Q: The target is a PD(D/E)XK endonuclease domain-containing protein from Pseudomonadota, with this sequence: MPVKNSCPKSQSLQHYKNISYETLAASWLLNDGWDVFMPMIDHGLKTDFVISDGDTFYRIQVKSILSEDENTVVENKWGNASIDYVIYFSRTGNWGYITPPFKQNKKRLNSTGHIRFHQHPKNFVKAFNLV

The starting design is a 65-residue minibinder: SMFAFLRSEALYEDLLRVMQGLVNVEHEAKGGVYTLILIPREGMSDREFEEVEAEVYRIAERHLR

Structure prediction before any mutation:
């Protein structure tokens, strides 16, 4: 049983909440057989974790969205960073999207070529295998 | 710090052996998953630790098929 008052201060707790989706996606991929590397260095690198299936590496960025609207427009915040996929989680819905790092400044989340998943381990893994 | 959660025992053993000479390492092998936590030594700069992270990826690349 975790000891609640051993947790980081409340400001740090908000950071842990903001990265919970990173951990969730990483856990789902680990259970599917991927090696998972989670550098905890910082912000600004645009990569939240790296995975490998033994053949190649994929650099993954995870984002959350405070919208139930799948038509929402998302911004390219990675610029020229070397990332392979971006995974979006809705904070209010039960869905998400796996997208390439599109080059446009903005793009609709549900654009053609973006892969939708239900926020459940089996659905996510199935969707990720289509990338 | 860096967390690595590995399914490959060979990669885990290689990383553990090398990284114990470079940084503080916590490790566990349980339930088919090999866990490494790489922790900067006291006084180690962010730049120095980034070089350690790069070494992790170089070692992992040697294990690619």
């Amino acid at each position: 049983m975790p000891v609640k008052n051993s947790c980081p201060k409340s400001q740090s707790l908000q950071h842990y909440k903001n990265i919970s989706y990173e951990t969730l996606a990483a856990s789902w991929l680990l259970n599917d057989g991927w090696d998972v590397f989670m550098p905890m260095i910082d912000h600004g690198l645009k990569t939240d974790f790296v995975i490998s299936d033994g053949d190649t590496f994929y650099r993954i960025q995870v984002k959350s969205i405070l919208s139930e609207d799948e038509n929402t427009v998302v911004e390219n915040k990675w610029g020229n960073a070397s990332i392979d996929y971006v995974i979006y989680f809705s904070r209010t819905g039960n869905w998400g999207y796996i997208t390439p790092p599109f080059k446009q400044n903005k793009k609709r989340l549900n654009s053609t070529g973006h892969i939708r998943f239900h926020q459940h381990p089996k659905n996510f893994v199935k969707a990720f295998n289509l990338v | 710090s860096m967390f690595a959660f590995l399914r490959s025992e060979a990669l885990y053993e290689d990383l553990l052996r090398v990284m114990q000479g470079l940084v503080n390492v916590e490790h566990e092998a349980k339930g088919g998953v090999y866990t490494l936590i790489l922790i900067p030594r006291e006084g180690m700069s962010d730049r120095e630790f980034e070089e350690v992270e790069a070494e992790v990826y170089r070692i992992a690349e040697r294990h690619l098929r």

How does it sit on the target?

A: It has no reliably predicted placement, so none of its residues can be assigned a partner on the target. All the structures here, and every verdict on whether binding rises or falls, come from computation and have not been checked by experiment.

Q: Take L6R, in the binder's first strand. Would swapping the starting design for this variant improve binding?

A: No, it is a predicted setback. Neither version settles into a clear pose, so contacts cannot explain the cost of trading leucine for a long, charged side chain. The start remains the reference, meaning the best design so far, on which each variant is built.

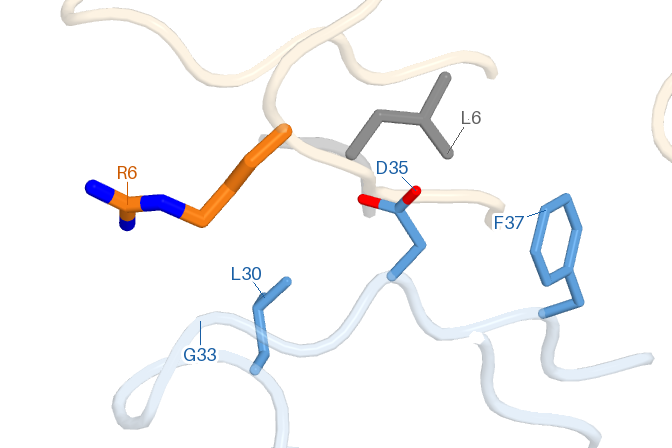
L6R near target L30, G33, D35 and F37, with the old side chain gray, the new one orange and target residues blue. The close-ups each come from a single predicted structure, whose polar contacts are dashed; a bond that most other predictions lack is treated as absent in the text.

Q: Imagine a version that differs from the reference only by M2S, in the same strand. How would its affinity compare?

A: Its computed affinity is lower. Serine gives up most of methionine's nonpolar surface, which may matter, though the placement is too uncertain to tell.

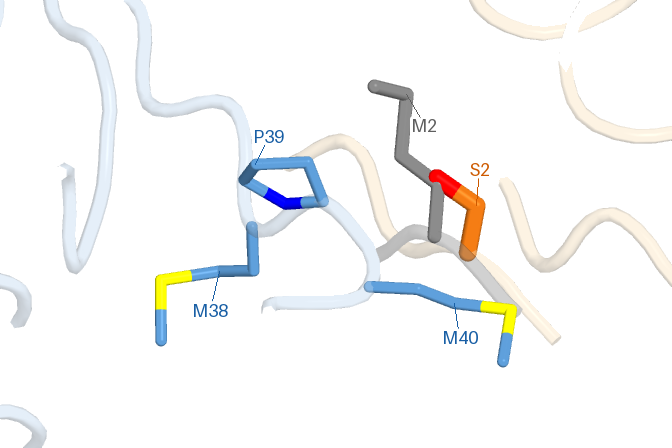
M2S on the binder, with target M38, P39 and M40.

Q: If F3W were made next door, would binding suffer?

A: No, it is expected to hold steady. One aromatic side chain may stand in for another here, but the pose stays unresolved and the reference keeps F3.

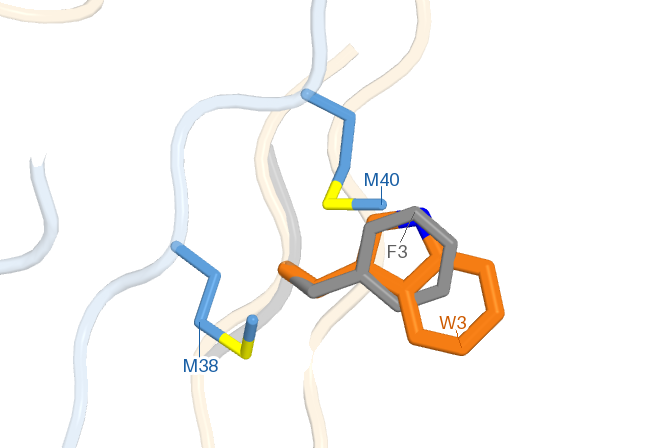
F3W beside target M38 and M40.

Q: What happens when the binder carries A60V, in its second helix?

A: Binding probably deteriorates, according to the prediction. There are no trustworthy contacts to consult, but valine branches close to the backbone and generally suits a helix less well than alanine.

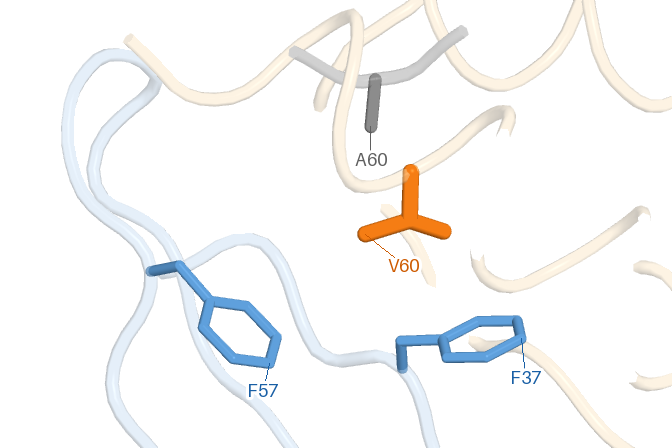
A60V with target F37 and F57.

Q: V33L+A60E alters the third strand along with that helix position. Does this variant hold on more tightly?

A: Seemingly not; its modelled grip loosens. Both replacements for A60 are larger, so size could matter, but with no firm pose and two changes at once, neither change can be singled out.

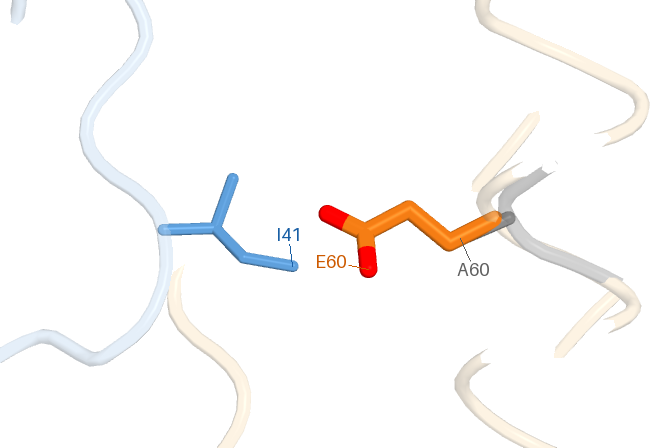
A60E near target I41, with the old binder laid onto the new pose.

Q: Is V56W, also in the second helix, a gain or a loss for binding?

A: A predicted loss. Tryptophan's double ring may be hard to fit in a space that holds valine, although no dependable structure shows a clash.

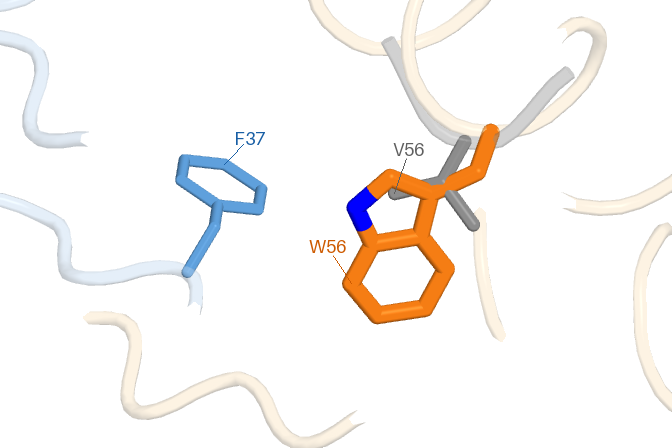
V56W alongside target F37.

Q: Back in the first strand, would swapping the reference for L6N be an improvement?

A: No, it is a lateral move in the predictions, and L6 stays. The pose is still uncertain, but since polar asparagine is tolerated, arginine's trouble may lie in its charge or length.

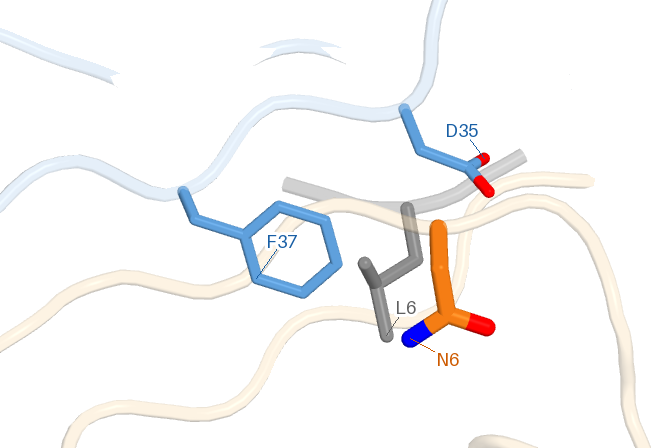
L6N with target D35 and F37.

Q: Picture a binder differing only by Y57S+E61L, both in the second helix. How would its affinity compare?

A: It is predicted to be lower than the reference's. The pair removes an aromatic ring and a negative charge, and there is no credible interface to suggest which matters.

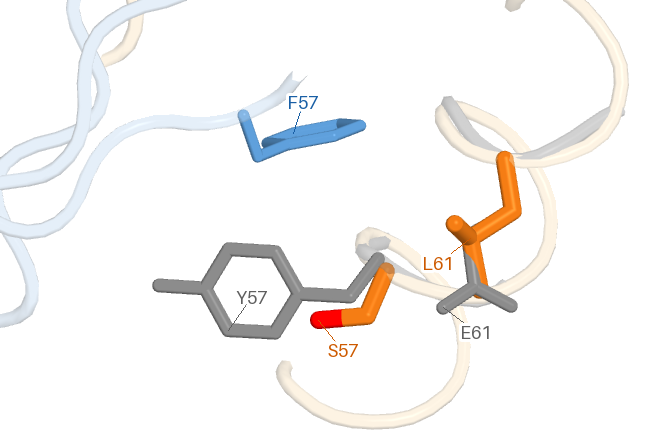
Y57S+E61L near target F57, with the old binder superimposed on the new pose.

Q: If M2I were made in the first strand, would binding suffer?

A: Yes, modelled binding suffers, again without a clear placement. Isoleucine and serine both fall short, so greasiness alone seems insufficient; methionine's reach or flexibility may count.

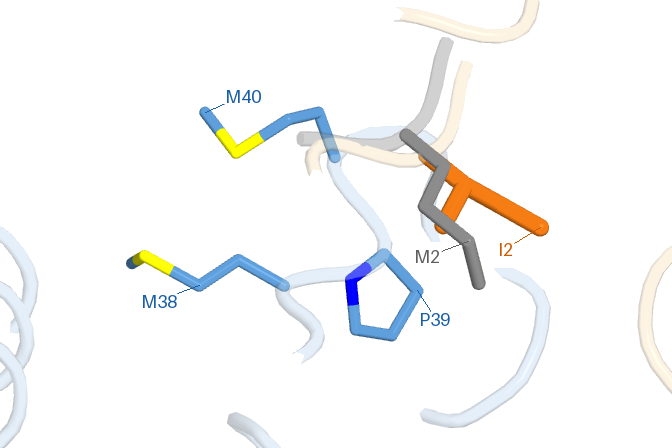
M2I beside target M38, P39 and M40.

Q: What happens to binding with L15F, in the first helix?

A: It is expected to weaken. A rigid ring might disturb the binder's own packing, but no reliable contacts support that guess.

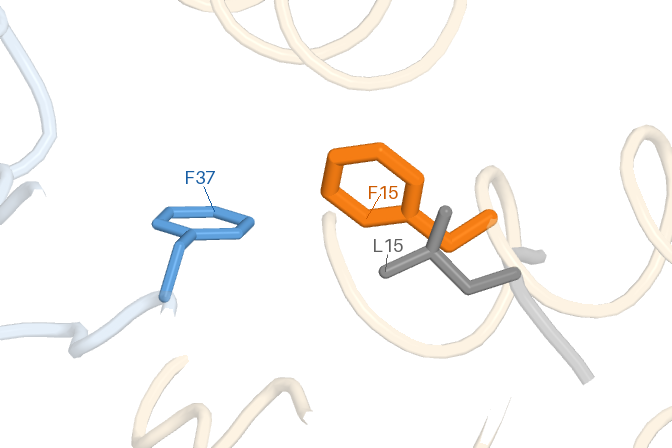
L15F shown with target F37.

Q: S1F+Y57T adds a ring at the binder's tip and removes one from the second helix. Does it grip more tightly?

A: Seemingly not; the computed hold is looser and the pose undetermined. Both variants lacking Y57 fare worse, which hints that the tyrosine is useful, but each carries a second change.

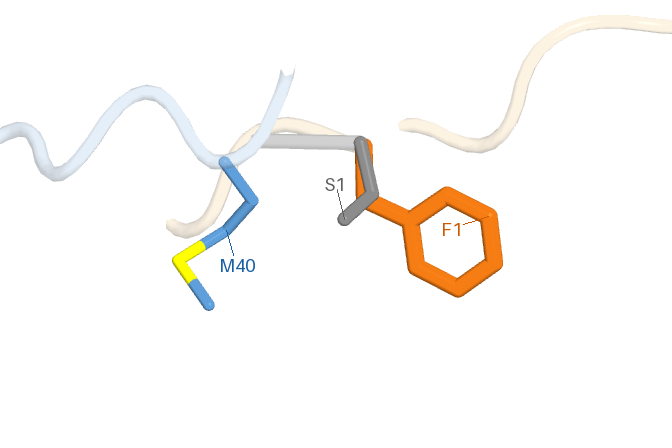
S1F next to target M40.

Q: Is E61I, alone in the second helix, a gain or a loss?

A: Seemingly neither; the prediction is a wash. The glutamate's charge appears dispensable in this poorly placed binder, but isoleucine offers no advantage and is not kept.

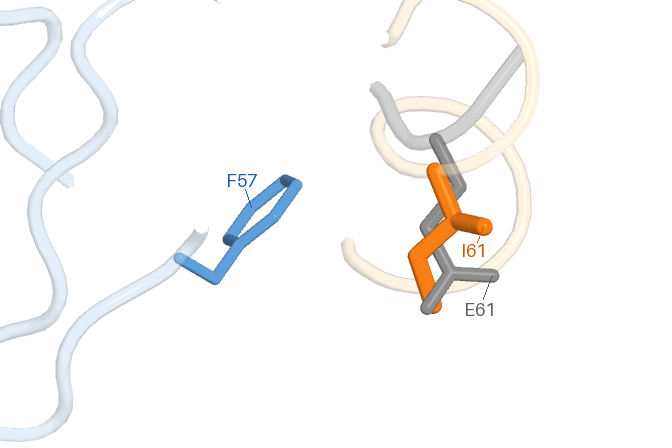
E61I with target F57.

Q: R7 lies in the loop after the first strand, with no assignable partner. Would swapping the reference for R7Y improve binding?

A: Yes, it is a predicted improvement, and the binder now takes a well-defined position. Y7 hydrogen-bonds to the backbone of target L30 and rests against target L30, G33 and W34, while its own backbone bonds to target D35. A flat ring with a polar group plausibly fits this patch better than flexible arginine. R7Y becomes the reference.

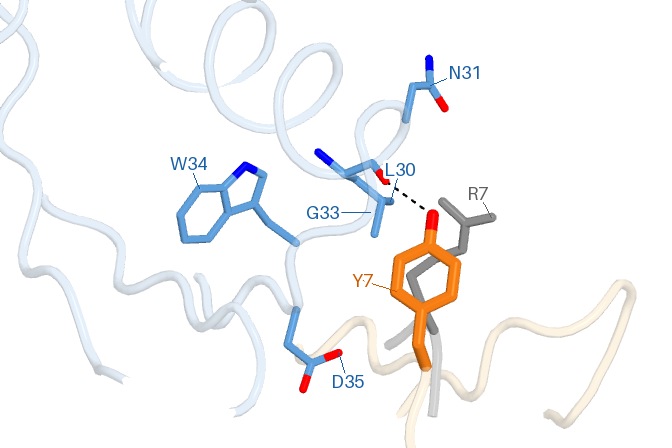
R7Y among target L30, N31, G33, W34 and D35.

Q: Imagine Y7H+L64M on that reference. How would its affinity compare?

A: Y7 has the contacts just described, and L64, in the second helix, lies against target G54, D55 and F57. The variant's predicted affinity is higher, so both changes carry forward.

H7 keeps tyrosine's contacts, adds a hydrogen bond to the backbone of target W34 and also leans on target D35. M64 extends leucine's coverage to target T56, and binder Y57 now meets target F57. Histidine's two ring nitrogens may suit the exposed backbone, and methionine may mould to the target's loop, but their contributions cannot be separated.

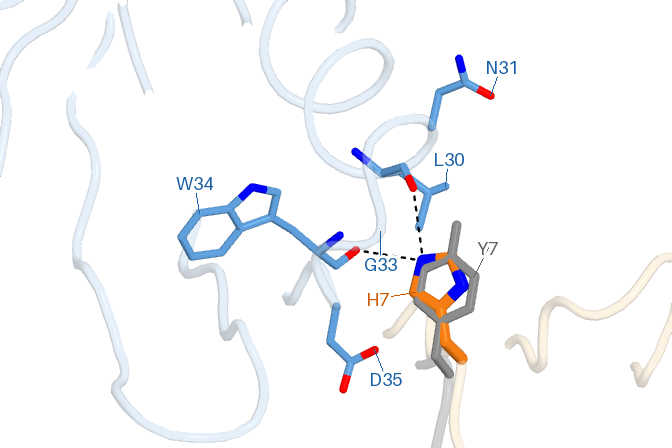
Y7H among target L30, N31, G33, W34 and D35.

Q: M64 now covers target G54, D55, T56 and F57. If M64K were made, would binding suffer?

A: Yes, predicted binding suffers badly. K64 only grazes target G54 and D55 and loses T56 and F57. Even with acidic D55 nearby, the site seems to reward nonpolar packing, and lysine's charged tip probably prefers water. M64 stays.

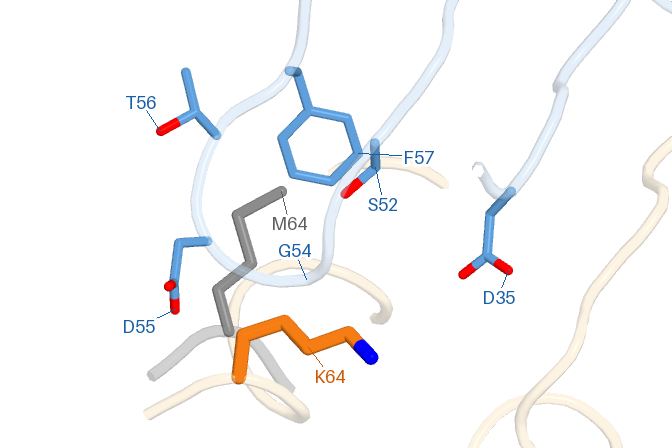
M64K with target D35, S52, G54, D55, T56 and F57.

Q: What happens to binding when the first strand carries F3L?

A: F3 forms a backbone-to-backbone hydrogen bond with target M38 and lies against target M40. With leucine, modelled binding deteriorates. L3 retains both interactions, so the contacts do not explain the drop; perhaps a broad ring covers the methionine better.

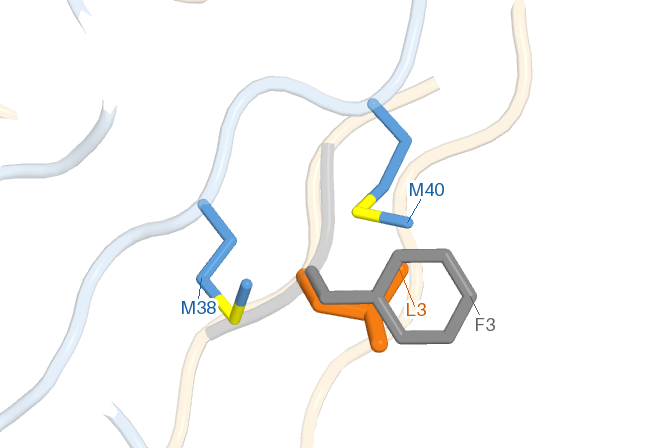
F3L beside target M38 and M40.

Q: Does S1F+F3M hold on to the target more tightly?

A: In the reference, S1 bonds backbone to backbone with target M40, the residue F3 rests on. The variant's predicted grip is looser. Both backbone bonds survive, M3 still touches target M40, and F1 adds packing there. Losing the ring at position 3 would fit the F3L result, but S1F is never tested alone and could share the blame.

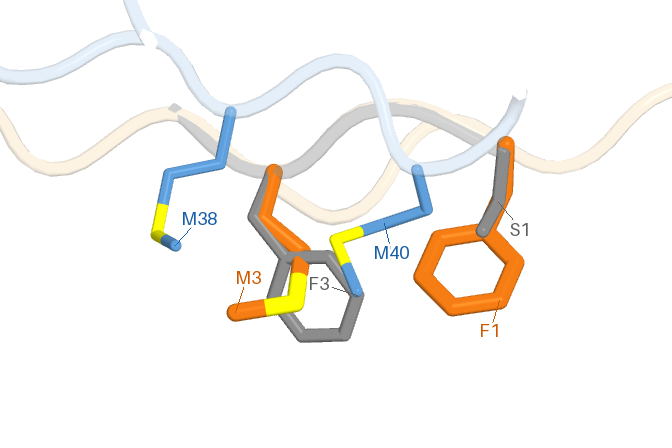
S1F+F3M with target M38 and M40.

Q: M64S puts a small polar residue where methionine spans target G54 through F57. Is that a gain or a loss?

A: A computed loss. S64 hydrogen-bonds to the backbone of target G54 but touches only that residue, and binder Y57 loses its contact with target F57. One new bond apparently cannot repay the missing packing, so the reference stands.

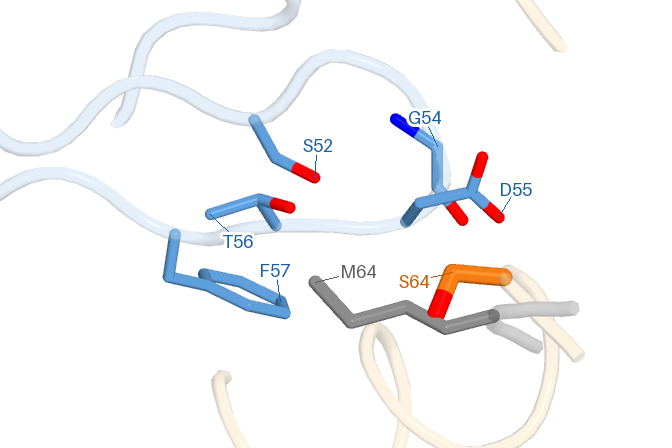
M64S with target S52, G54, D55, T56 and F57.

Q: A4, in the first strand, touches target F37. Would swapping the reference for A4V improve binding?

A: Yes, it is a large predicted improvement, and the change is kept. V4 still meets target F37, and binder M2 and A60 now join it there, while binder F5 loses its contact with target M38. Valine favors strands, and its two extra carbons probably help close a nonpolar cluster around the target's ring.

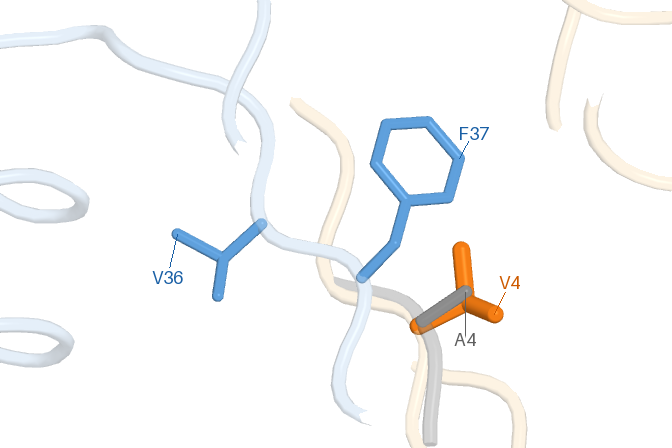
A4V beside target V36 and F37.

Q: Which design is best overall?

A: The one carrying A4V+R7H+L64M relative to the start. It is predicted to bind far better than the starting design, with a confidently modelled interface. Its sequence is: SMFVFLHSEALYEDLLRVMQGLVNVEHEAKGGVYTLILIPREGMSDREFEEVEAEVYRIAERHMR

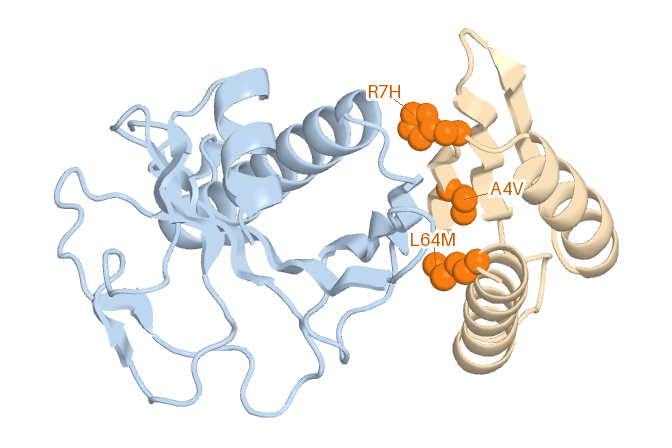
The whole final complex, with the target pale blue, the binder pale orange and side chains that differ from the start as orange spheres.

Q: What does this target want from a binder?

A: The predictions favor a strand laid along the target's own, with binder S1, F3 and F5 making backbone hydrogen bonds to target M40, M38 and V36, respectively. The centre of the side-chain packing is target F37, surrounded by binder M2, V4, L6, V56, Y57 and A60. Valine is strongly preferred to alanine at position 4, and an aromatic ring at position 3 seems best against target M40.

Two patches flank that centre. At position 7, the models favor a ring that can hydrogen-bond to the target's backbone around L30 and W34, while binder F5 and V33 also cover target L30. At position 64, they favor a long, uncharged side chain such as methionine across target G54 to F57, with binder Y57 nearby on target V50 and F57.

The predictions argue against lysine or serine at position 64 and leucine at position 3. More tentatively, because those variants lack a settled pose, they discourage serine or isoleucine at 2, arginine at 6, and added bulk at 15, 56 or 60. Overall, they favor a paired strand backed by close nonpolar packing, with side-chain hydrogen bonds added where that packing is preserved.